A phenylalanine flanked by leucines marks the greasy centre of this site on dihydrofolate reductase, and lysines and arginines give its rim a positive charge. Facing it is a helical minibinder of 78 residues. None of these binders has been made or tested, so every structure and binding effect is a prediction.

Target sequence: MLSLIAAVTDKGIIGNEGTLIWTIKKDLKHFREKTMGKKMIMGRTTFESFRKPLPGREHIVLTRDESYDVPEGVKLIHGMEEALEYSKLDEEVFVIGGGEIYRKLILHCSTLYITWVHNDFEGDTVFPIEMLDSFELVESIDDTDEESGMKLTFAEYRKKTRKN

Starting binder: SREERFEELAEKIIELLRKAKEGDEKAIEELERIAREESPGDDEFLDLVFMLFRIPPEVYDEAYDILMSFFRELAEEQ

Folding the sequences together gives this model.
Amino acid sequence: MLSLIAAVTDKGIIGNEGTLIWTIKKDLKHFREKTMGKKMIMGRTTFESFRKPLPGREHIVLTRDESYDVPEGVKLIHGMEEALEYSKLDEEVFVIGGGEIYRKLILHCSTLYITWVHNDFEGDTVFPIEMLDSFELVESIDDTDEESGMKLTFAEYRKKTRKN
Amino acid sequence: SREERFEELAEKIIELLRKAKEGDEKAIEELERIAREESPGDDEFLDLVFMLFRIPPEVYDEAYDILMSFFRELAEEQ
Repeated sequence: MLSLIAAVTDKGIIGNEGTLIWTIKKDLKHFREKTMGKKMIMGRTTFESFRKPLPGREHIVLTRDESYDVPEGVKLIHGMEEALEYSKLDEEVFVIGGGEIYRKLILHCSTLYITWVHNDFEGDTVFPIEMLDSFELVESIDDTDEESGMKLTFAEYRKKTRKN
Repeated sequence: SREERFEELAEKIIELLRKAKEGDEKAIEELERIAREESPGDDEFLDLVFMLFRIPPEVYDEAYDILMSFFRELAEEQ
């Protein structure tokens, strides 16, 4: 089953020029708690932003570039067919970005973990917030990150049930 | 003191992050070595250091505070 995790401003911004535009201790802890021990699907830009694979999590890089090279232990896949095979697994597999990867995979996810960052950060990378119409909010927890003073909402969405 | 060691380590990590952003590949290797040496059983510190590769210099003061908060939490668990 695919789950998606993202930190998103109210206007849908997730980054600028391939980098994060904030660091928030509570969001970092949330990301680690959700993804630890799991498989993670990501694009090249997100993978390269780590500089090293994150501990305890399998990295799966989705790119059309068949010549792209990855370190030992990292999986390389090239198309939606390969990516969707992970949705058939009897385990939670995370979609972690960036913007293009979110756009391609969000409607194939059963659960979305969205941290709403209540700030007017500007950026050039957007989350497909219009596609949330296909999901229902099932949990919402407001919080404040003491170190940054940033107001957050940790939201969980579930894919709306369709007839079948 | 333990606090002084934490401050020195956090300052070192921030300095290495700055060098890594300038293209110093040796700084990346040193950050990984430090993170692994300081994570003897729980990979939480290693994970934190690797996540810090993603942030821009504009938020390095916040990263320092996160590192110090993490170190202080570790000290309290003893």

All changes are in the binder. Each mutant is built on, and compared with, the best design so far, called the template.

Does R54P/I55V weaken binding?

Result: Yes, it is predicted to. Binder R54, at the end of helix 3, lies against target L20, S49 and F50 and hydrogen-bonds to S49. Proline keeps those neighbours but loses the bond, and it is generally awkward in a helix. In the following loop, valine touches target T23 just as isoleucine does, while farther off binder D43 leaves target P55. Proline is the likelier cause, although the pair cannot prove it.

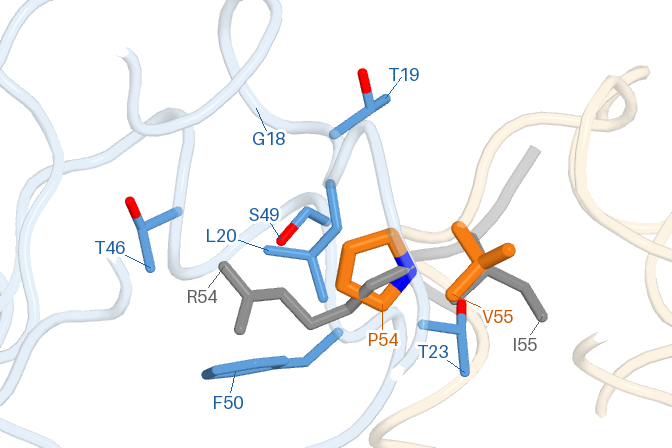
R54P/I55V, with old side chains in gray, new ones in orange, and target residues including L20, T23, S49 and F50 in blue. Only one of the repeated predictions is pictured each time, with dashes for its possible hydrogen bonds; the text follows the consensus of the predictions, so the two can differ.

Does R54S disrupt the binder's association with the target?

Result: Yes, modelled association is severely disrupted. The mutant has no reliable placement on the target, so its contacts cannot be read. Serine can hydrogen-bond, but it is probably too short to cover target L20, S49 and F50 as arginine does.

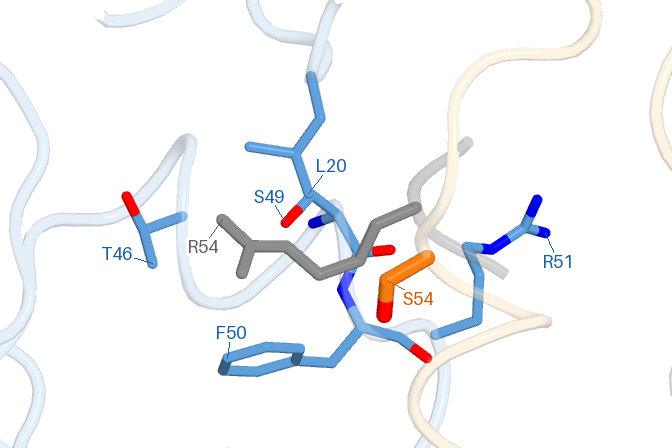
R54S, overlaid on the template's pose, beside target L20, S49 and F50.

How should the D47S mutant rank against the template in binding the target?

Result: Below it, by prediction. Binder D47, in helix 3, forms salt bridges with target R32 and R57 and rests against target P55. How the serine mutant docks is uncertain, but it presumably suffers from leaving those arginines without the carboxylate they share.

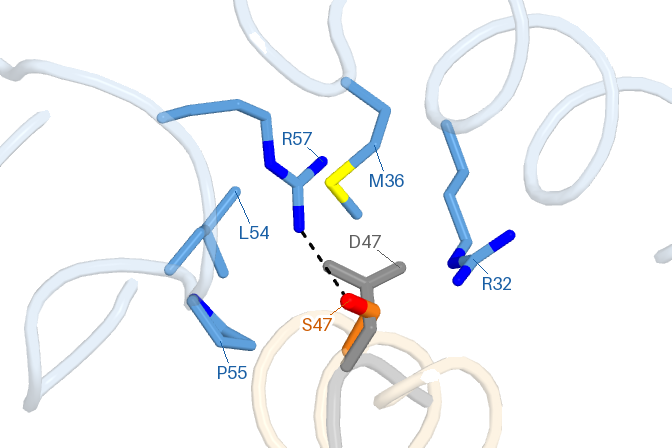
D47S with target R32, P55 and R57.

Would the R54I mutant outcompete the template for the target?

Result: No, it would be expected to lose. Isoleucine still touches target F50 but gives up target L20 and S49, hydrogen bond included, and binder D47 slips off target P55. A branched hydrocarbon seems to replace only part of what arginine offers, which is a long nonpolar stem with a polar tip.

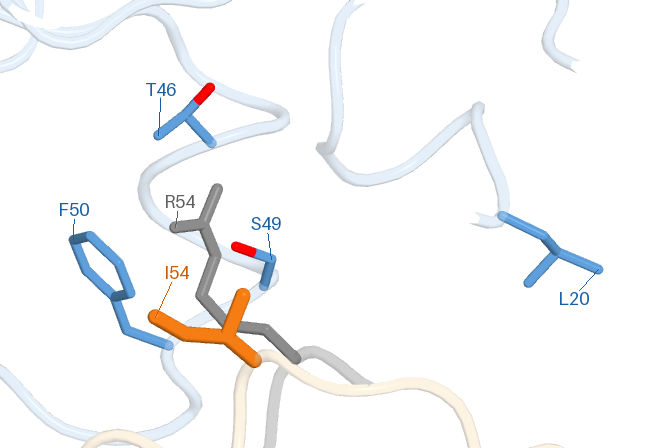
R54I among target L20, T46, S49 and F50.

Does D47N/L48S weaken binding?

Result: Yes, predicted binding falls sharply. Asparagine has roughly the shape of binder D47 without the charge that pairs it with target R32 and R57. Binder L48, next along helix 3, only grazes target L28, though serine there may make the helix less stable. With no trustworthy model of the complex, the loss cannot be divided between the changes.

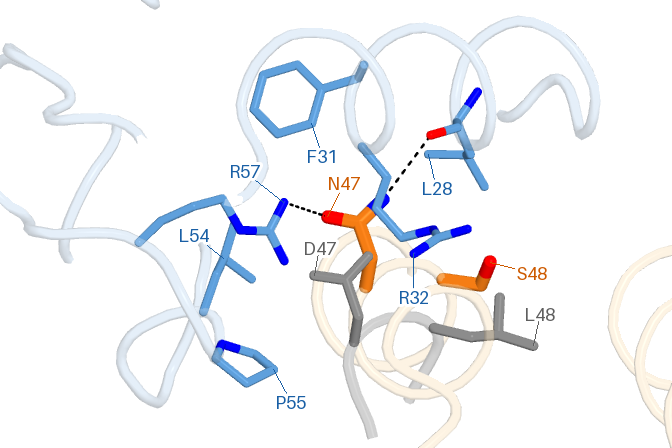
D47N/L48S facing target L28, R32 and R57.

Does E32N disrupt association with the target?

Result: Yes, and the computed effect is large. Binder E32 reaches from helix 2 to form a salt bridge with target K52. Asparagine is shorter and neutral, so losing that pairing is a reasonable explanation, though the mutant's position is too uncertain to confirm it.

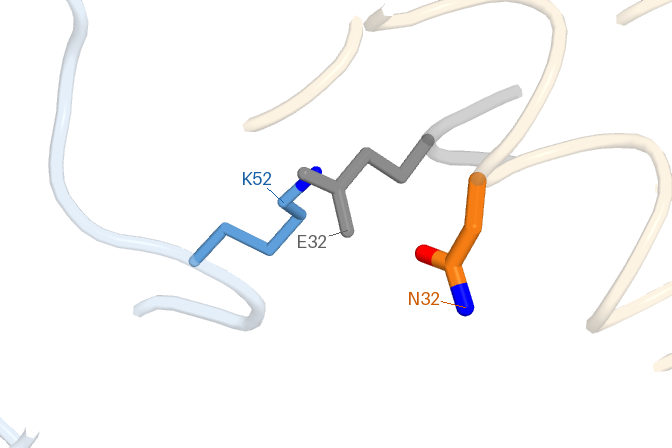
E32N next to target K52.

Where should the M51D mutant rank relative to the template?

Result: Far below it in predicted binding. Binder M51, in helix 3, nestles among target L28, F50 and L54. No convincing bound arrangement emerges with aspartate. The likely trouble is the cost of stripping water from a charge and burying it among hydrocarbons.

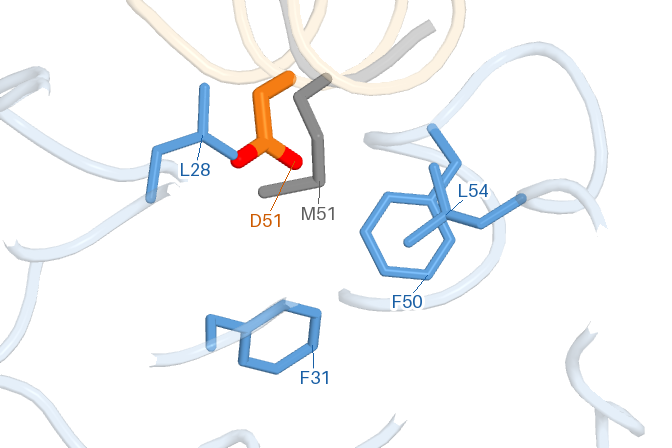
M51D amid target L28, F31, F50 and L54.

Would the S39A mutant outcompete the template?

Result: Plausibly not; they are predicted to be evenly matched. Binder position 39 lies in a loop, where neither serine nor alanine keeps in contact with the target. A salt bridge appears elsewhere, between binder E44 and target K29, without evident benefit. The starting design remains the template.

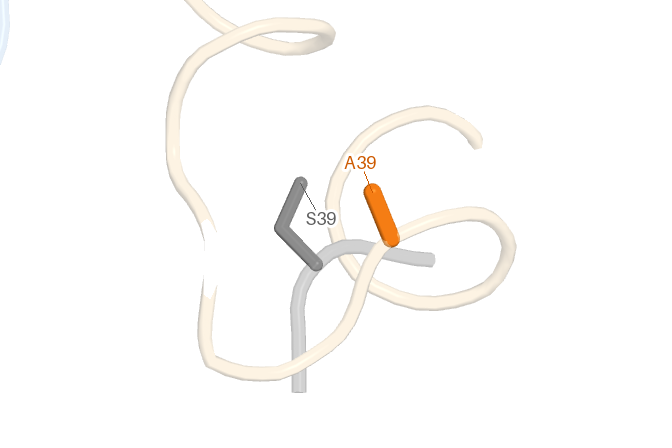
S39A, with no target residue near enough to be drawn.

Does F50Y weaken binding?

Result: No, it is predicted to strengthen it. The binder's own F50, in helix 3, lies against target K52 and L54. Tyrosine keeps these contacts and also reaches target P55. Its hydroxyl lengthens the side chain without sacrificing the flat ring, which probably lets it cover this target loop more fully. F50Y joins the template.

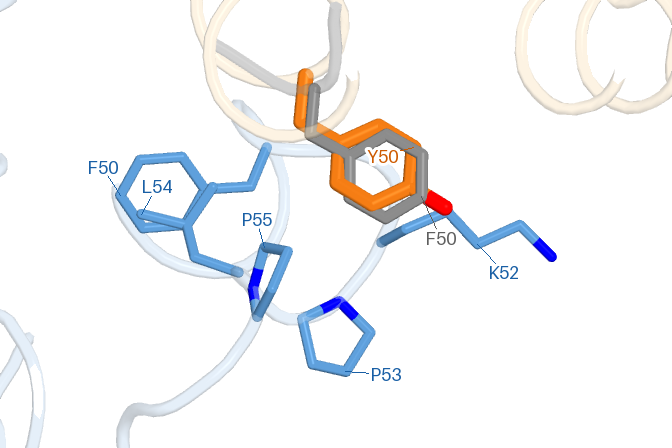
F50Y alongside target K52, P53, L54 and P55.

Does E62Q disrupt the binder's association with the target?

Result: No, association is promoted in the model. Binder E62, in helix 4, hardly meets target T23, whereas glutamine hydrogen-bonds to that residue's backbone. An amide can donate a hydrogen bond, which a carboxylate cannot, and this may explain the gain. Binder I66 also picks up target I24, and binder E44 pairs with target K29. The template now carries F50Y/E62Q.

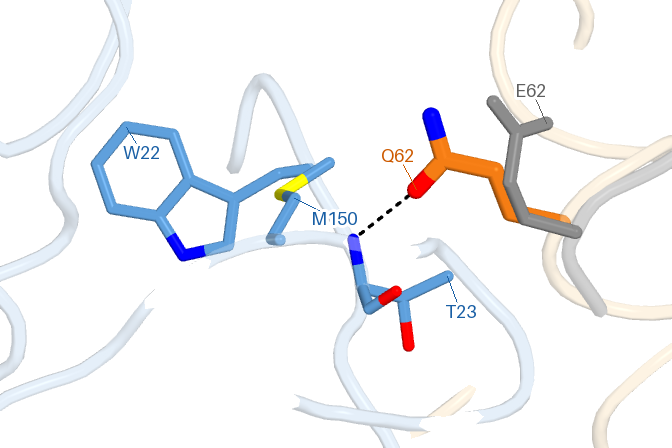
E62Q near target W22, T23 and M150.

How should R54I rank when it is made on this updated template?

Result: Below the template again, as computed. Isoleucine this time touches target L20, S49 and F50, but it lacks arginine's hydrogen bond to S49 and the main-chain bond that binder R54 makes here with target L20. Binder M51 also loses target F50, binder I55 loses target L20, and binder E44 parts from target K29. Touching the same neighbours is apparently not enough without the polar bonds.

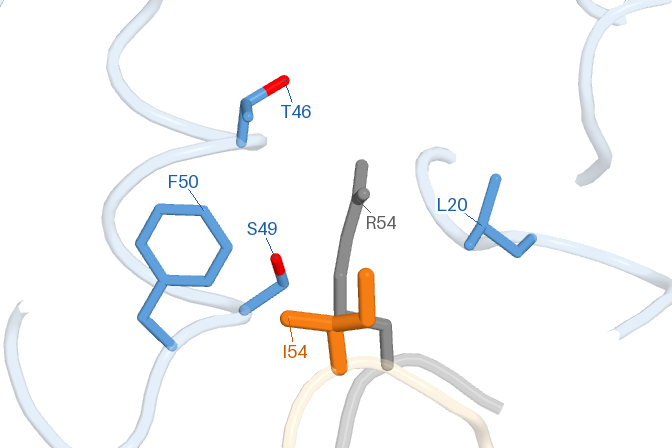
R54I shown with target L20, T46, S49 and F50.

Would the R36E/V59Q mutant beat the template to the target?

Result: No, it is predicted to lose. Binder position 36, in helix 2, has no lasting target contact with either charge. Binder V59, in the loop before helix 4, rests on target W22 and T23. Glutamine stays against W22 and adds hydrogen bonds to T23 and to the backbone of target L20, I21 and T23. Meanwhile binder I55 loses target L20, and binder I66 loses target I24. The new bonds may not repay the lost packing, but the charge reversal could also contribute.

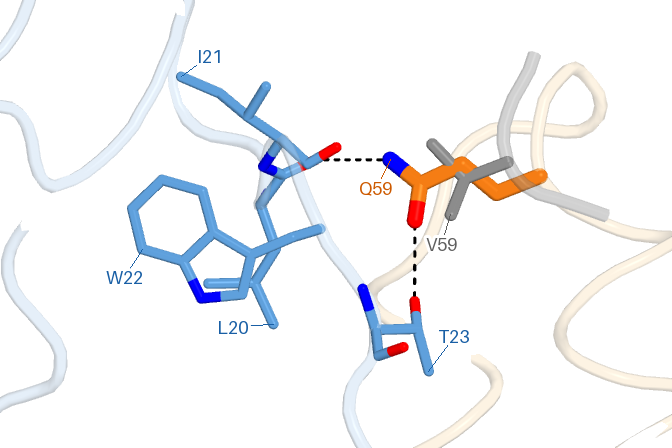
V59Q beside target L20, I21, W22 and T23.

Does V49I/F53V weaken binding?

Result: No, modelled binding is stronger. Both changes are in helix 3. Binder position 49 makes no steady contact before or after, and valine at 53 meets target F50 and R51 as phenylalanine does. Elsewhere, binder I28 gains target R51 and binder P56 gains target L20. In exchange, target L20 loses binder I55 and its main-chain bond with binder R54, and binder E44 loses its bridge to target K29. The binder may be settling a little differently, but neither change can be credited alone. Both enter the template.

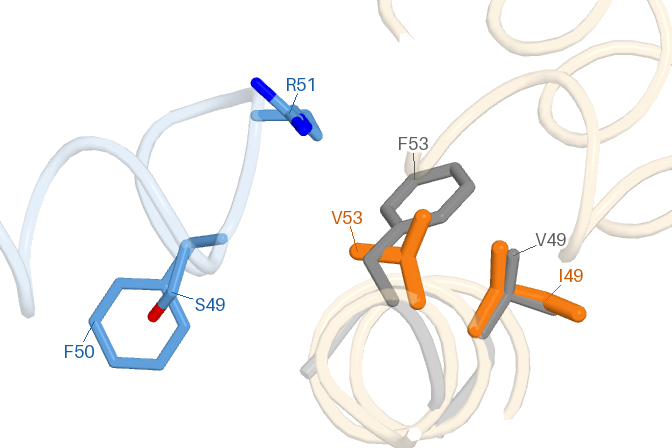
V49I/F53V with target S49, F50 and R51.

Does L52N disrupt association?

Result: Yes, predicted association suffers greatly. Binder L52, in helix 3, only brushes target T23 and L28, and the mutant cannot be placed with confidence, so the contacts do not explain a loss this large. Leucine may support the binder's own fold in a way that polar asparagine, a poor helix former, cannot.

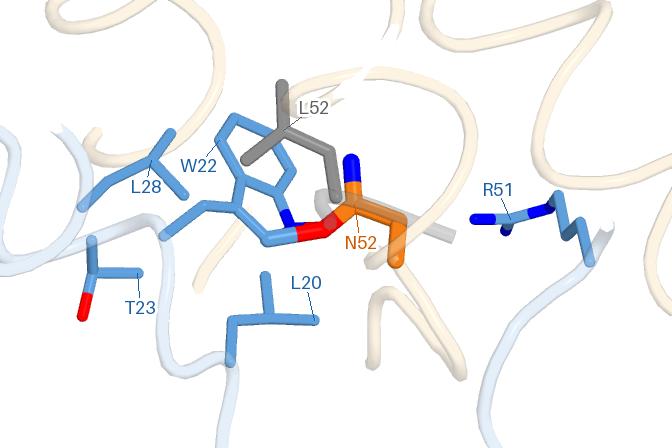
L52N near target L20, W22, T23 and L28.

How should the E44Y/V59L mutant be ranked against the template?

Result: Below it in expected binding. In helix 3, tyrosine leans on target R32 as binder E44 does, but removes a negative charge from beside the positive rim. In the loop, binder V59 now only skims target I21, W22 and T23, while leucine presses on target L20, I21 and W22. Binder P56 loses target L20, and binder I66 loses target I24. The extra bulk may displace these neighbours, though either change could be responsible.

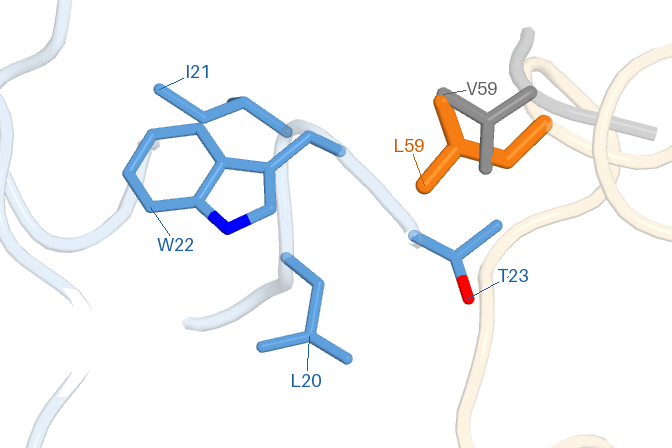
V59L against target L20, I21, W22 and T23.

Would a mutant with V59Q alone outcompete the template?

Result: No, it would be expected to lose by a wide margin. In place of valine's light touch, glutamine hydrogen-bonds to the backbone of target I21 and lies against target W22. However, binder D43 loses a salt bridge with target R32, and binder I66 again loses target I24. Every mutant that enlarges binder position 59 shows that last loss, suggesting that local gains here disturb the fit of helix 4.

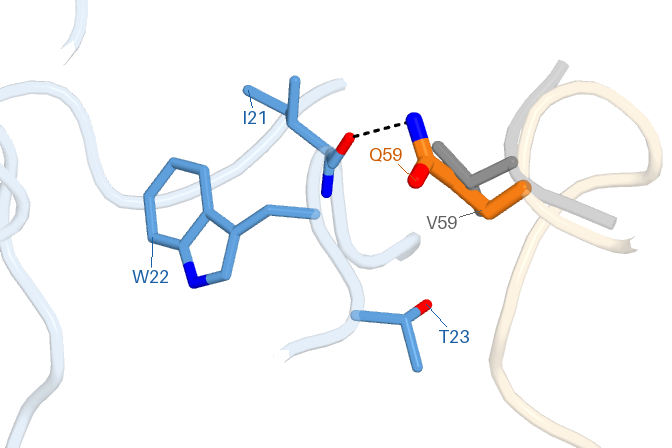
V59Q with target I21, W22 and T23.

Does M51L/I66V weaken binding?

Result: Yes, according to the prediction. Binder M51 touches target L28, F31, F50 and L54 in this template, and the shorter, branched leucine misses F50. In helix 4, binder I66 spans target T23, I24 and K25, whereas valine keeps only K25. Binder I28 also leaves target R51. Both changes preserve hydrophobic character but shorten the reach, so either may account for the loss.

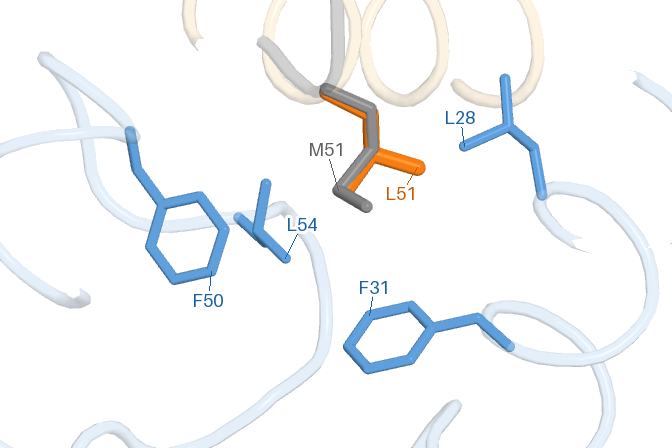
M51L among target L28, F31, F50 and L54.

Does D65K disrupt the binder's association with the target?

Result: No, computed association is about the same. Binder D65, in helix 4, lies against target E147, and so does lysine. Opposite charges might seem an easy gain, but no salt bridge forms, perhaps because water screens them at this edge of the interface. The change is not kept.

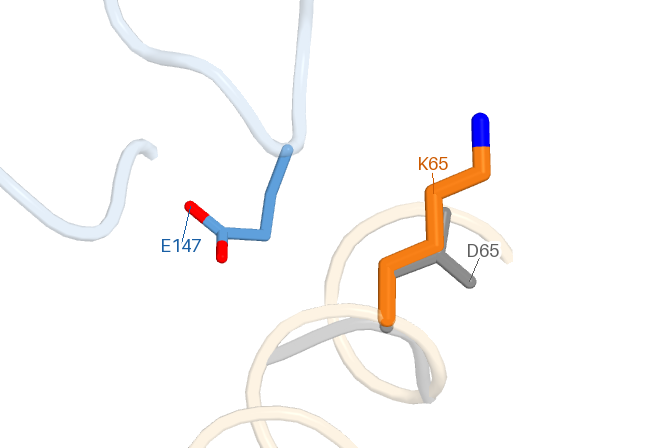
D65K beside target E147.

The best design overall is therefore V49I/F50Y/F53V/E62Q. It is predicted to bind far better than the starting binder, and its interface is modelled with confidence.

Final binder: SREERFEELAEKIIELLRKAKEGDEKAIEELERIAREESPGDDEFLDLIYMLVRIPPEVYDQAYDILMSFFRELAEEQ

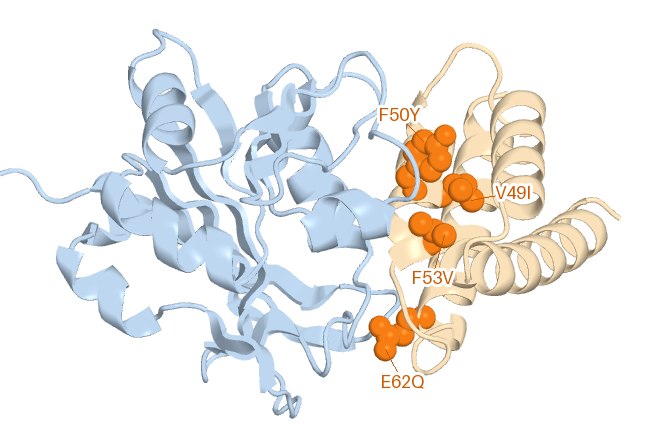
The whole final complex, with the target in pale blue, the binder in pale orange, and the side chains that differ from the start as orange spheres.

What does this target want from a binder? The predictions favor a helix that matches both the greasy centre and the charged rim. On binder helix 3, that means a long, flexible M51 against target L28, F31, F50 and L54, and Y50 across target K52, L54 and P55. Binder R54 supplies both packing and a hydrogen bond to target S49, and no replacement tried equals it. Valine suffices at binder position 53, at least alongside isoleucine at 49.

At the rim, the predictions favor acids, notably binder D47 facing target R32 and R57. An acid on helix 2 pairs with target K52, a role played by binder E32 at the start and by binder E25 in the final model. On helix 4, they favor a neutral amide at position 62 for the backbone of target T23, and an isoleucine at 66 lying along target T23, I24 and K25.

The predictions argue against neutralizing binder D47 or E32, burying a charge at binder position 51, making binder L52 polar, or enlarging binder V59. An added contact appears worthwhile only when it does not cost a better one elsewhere.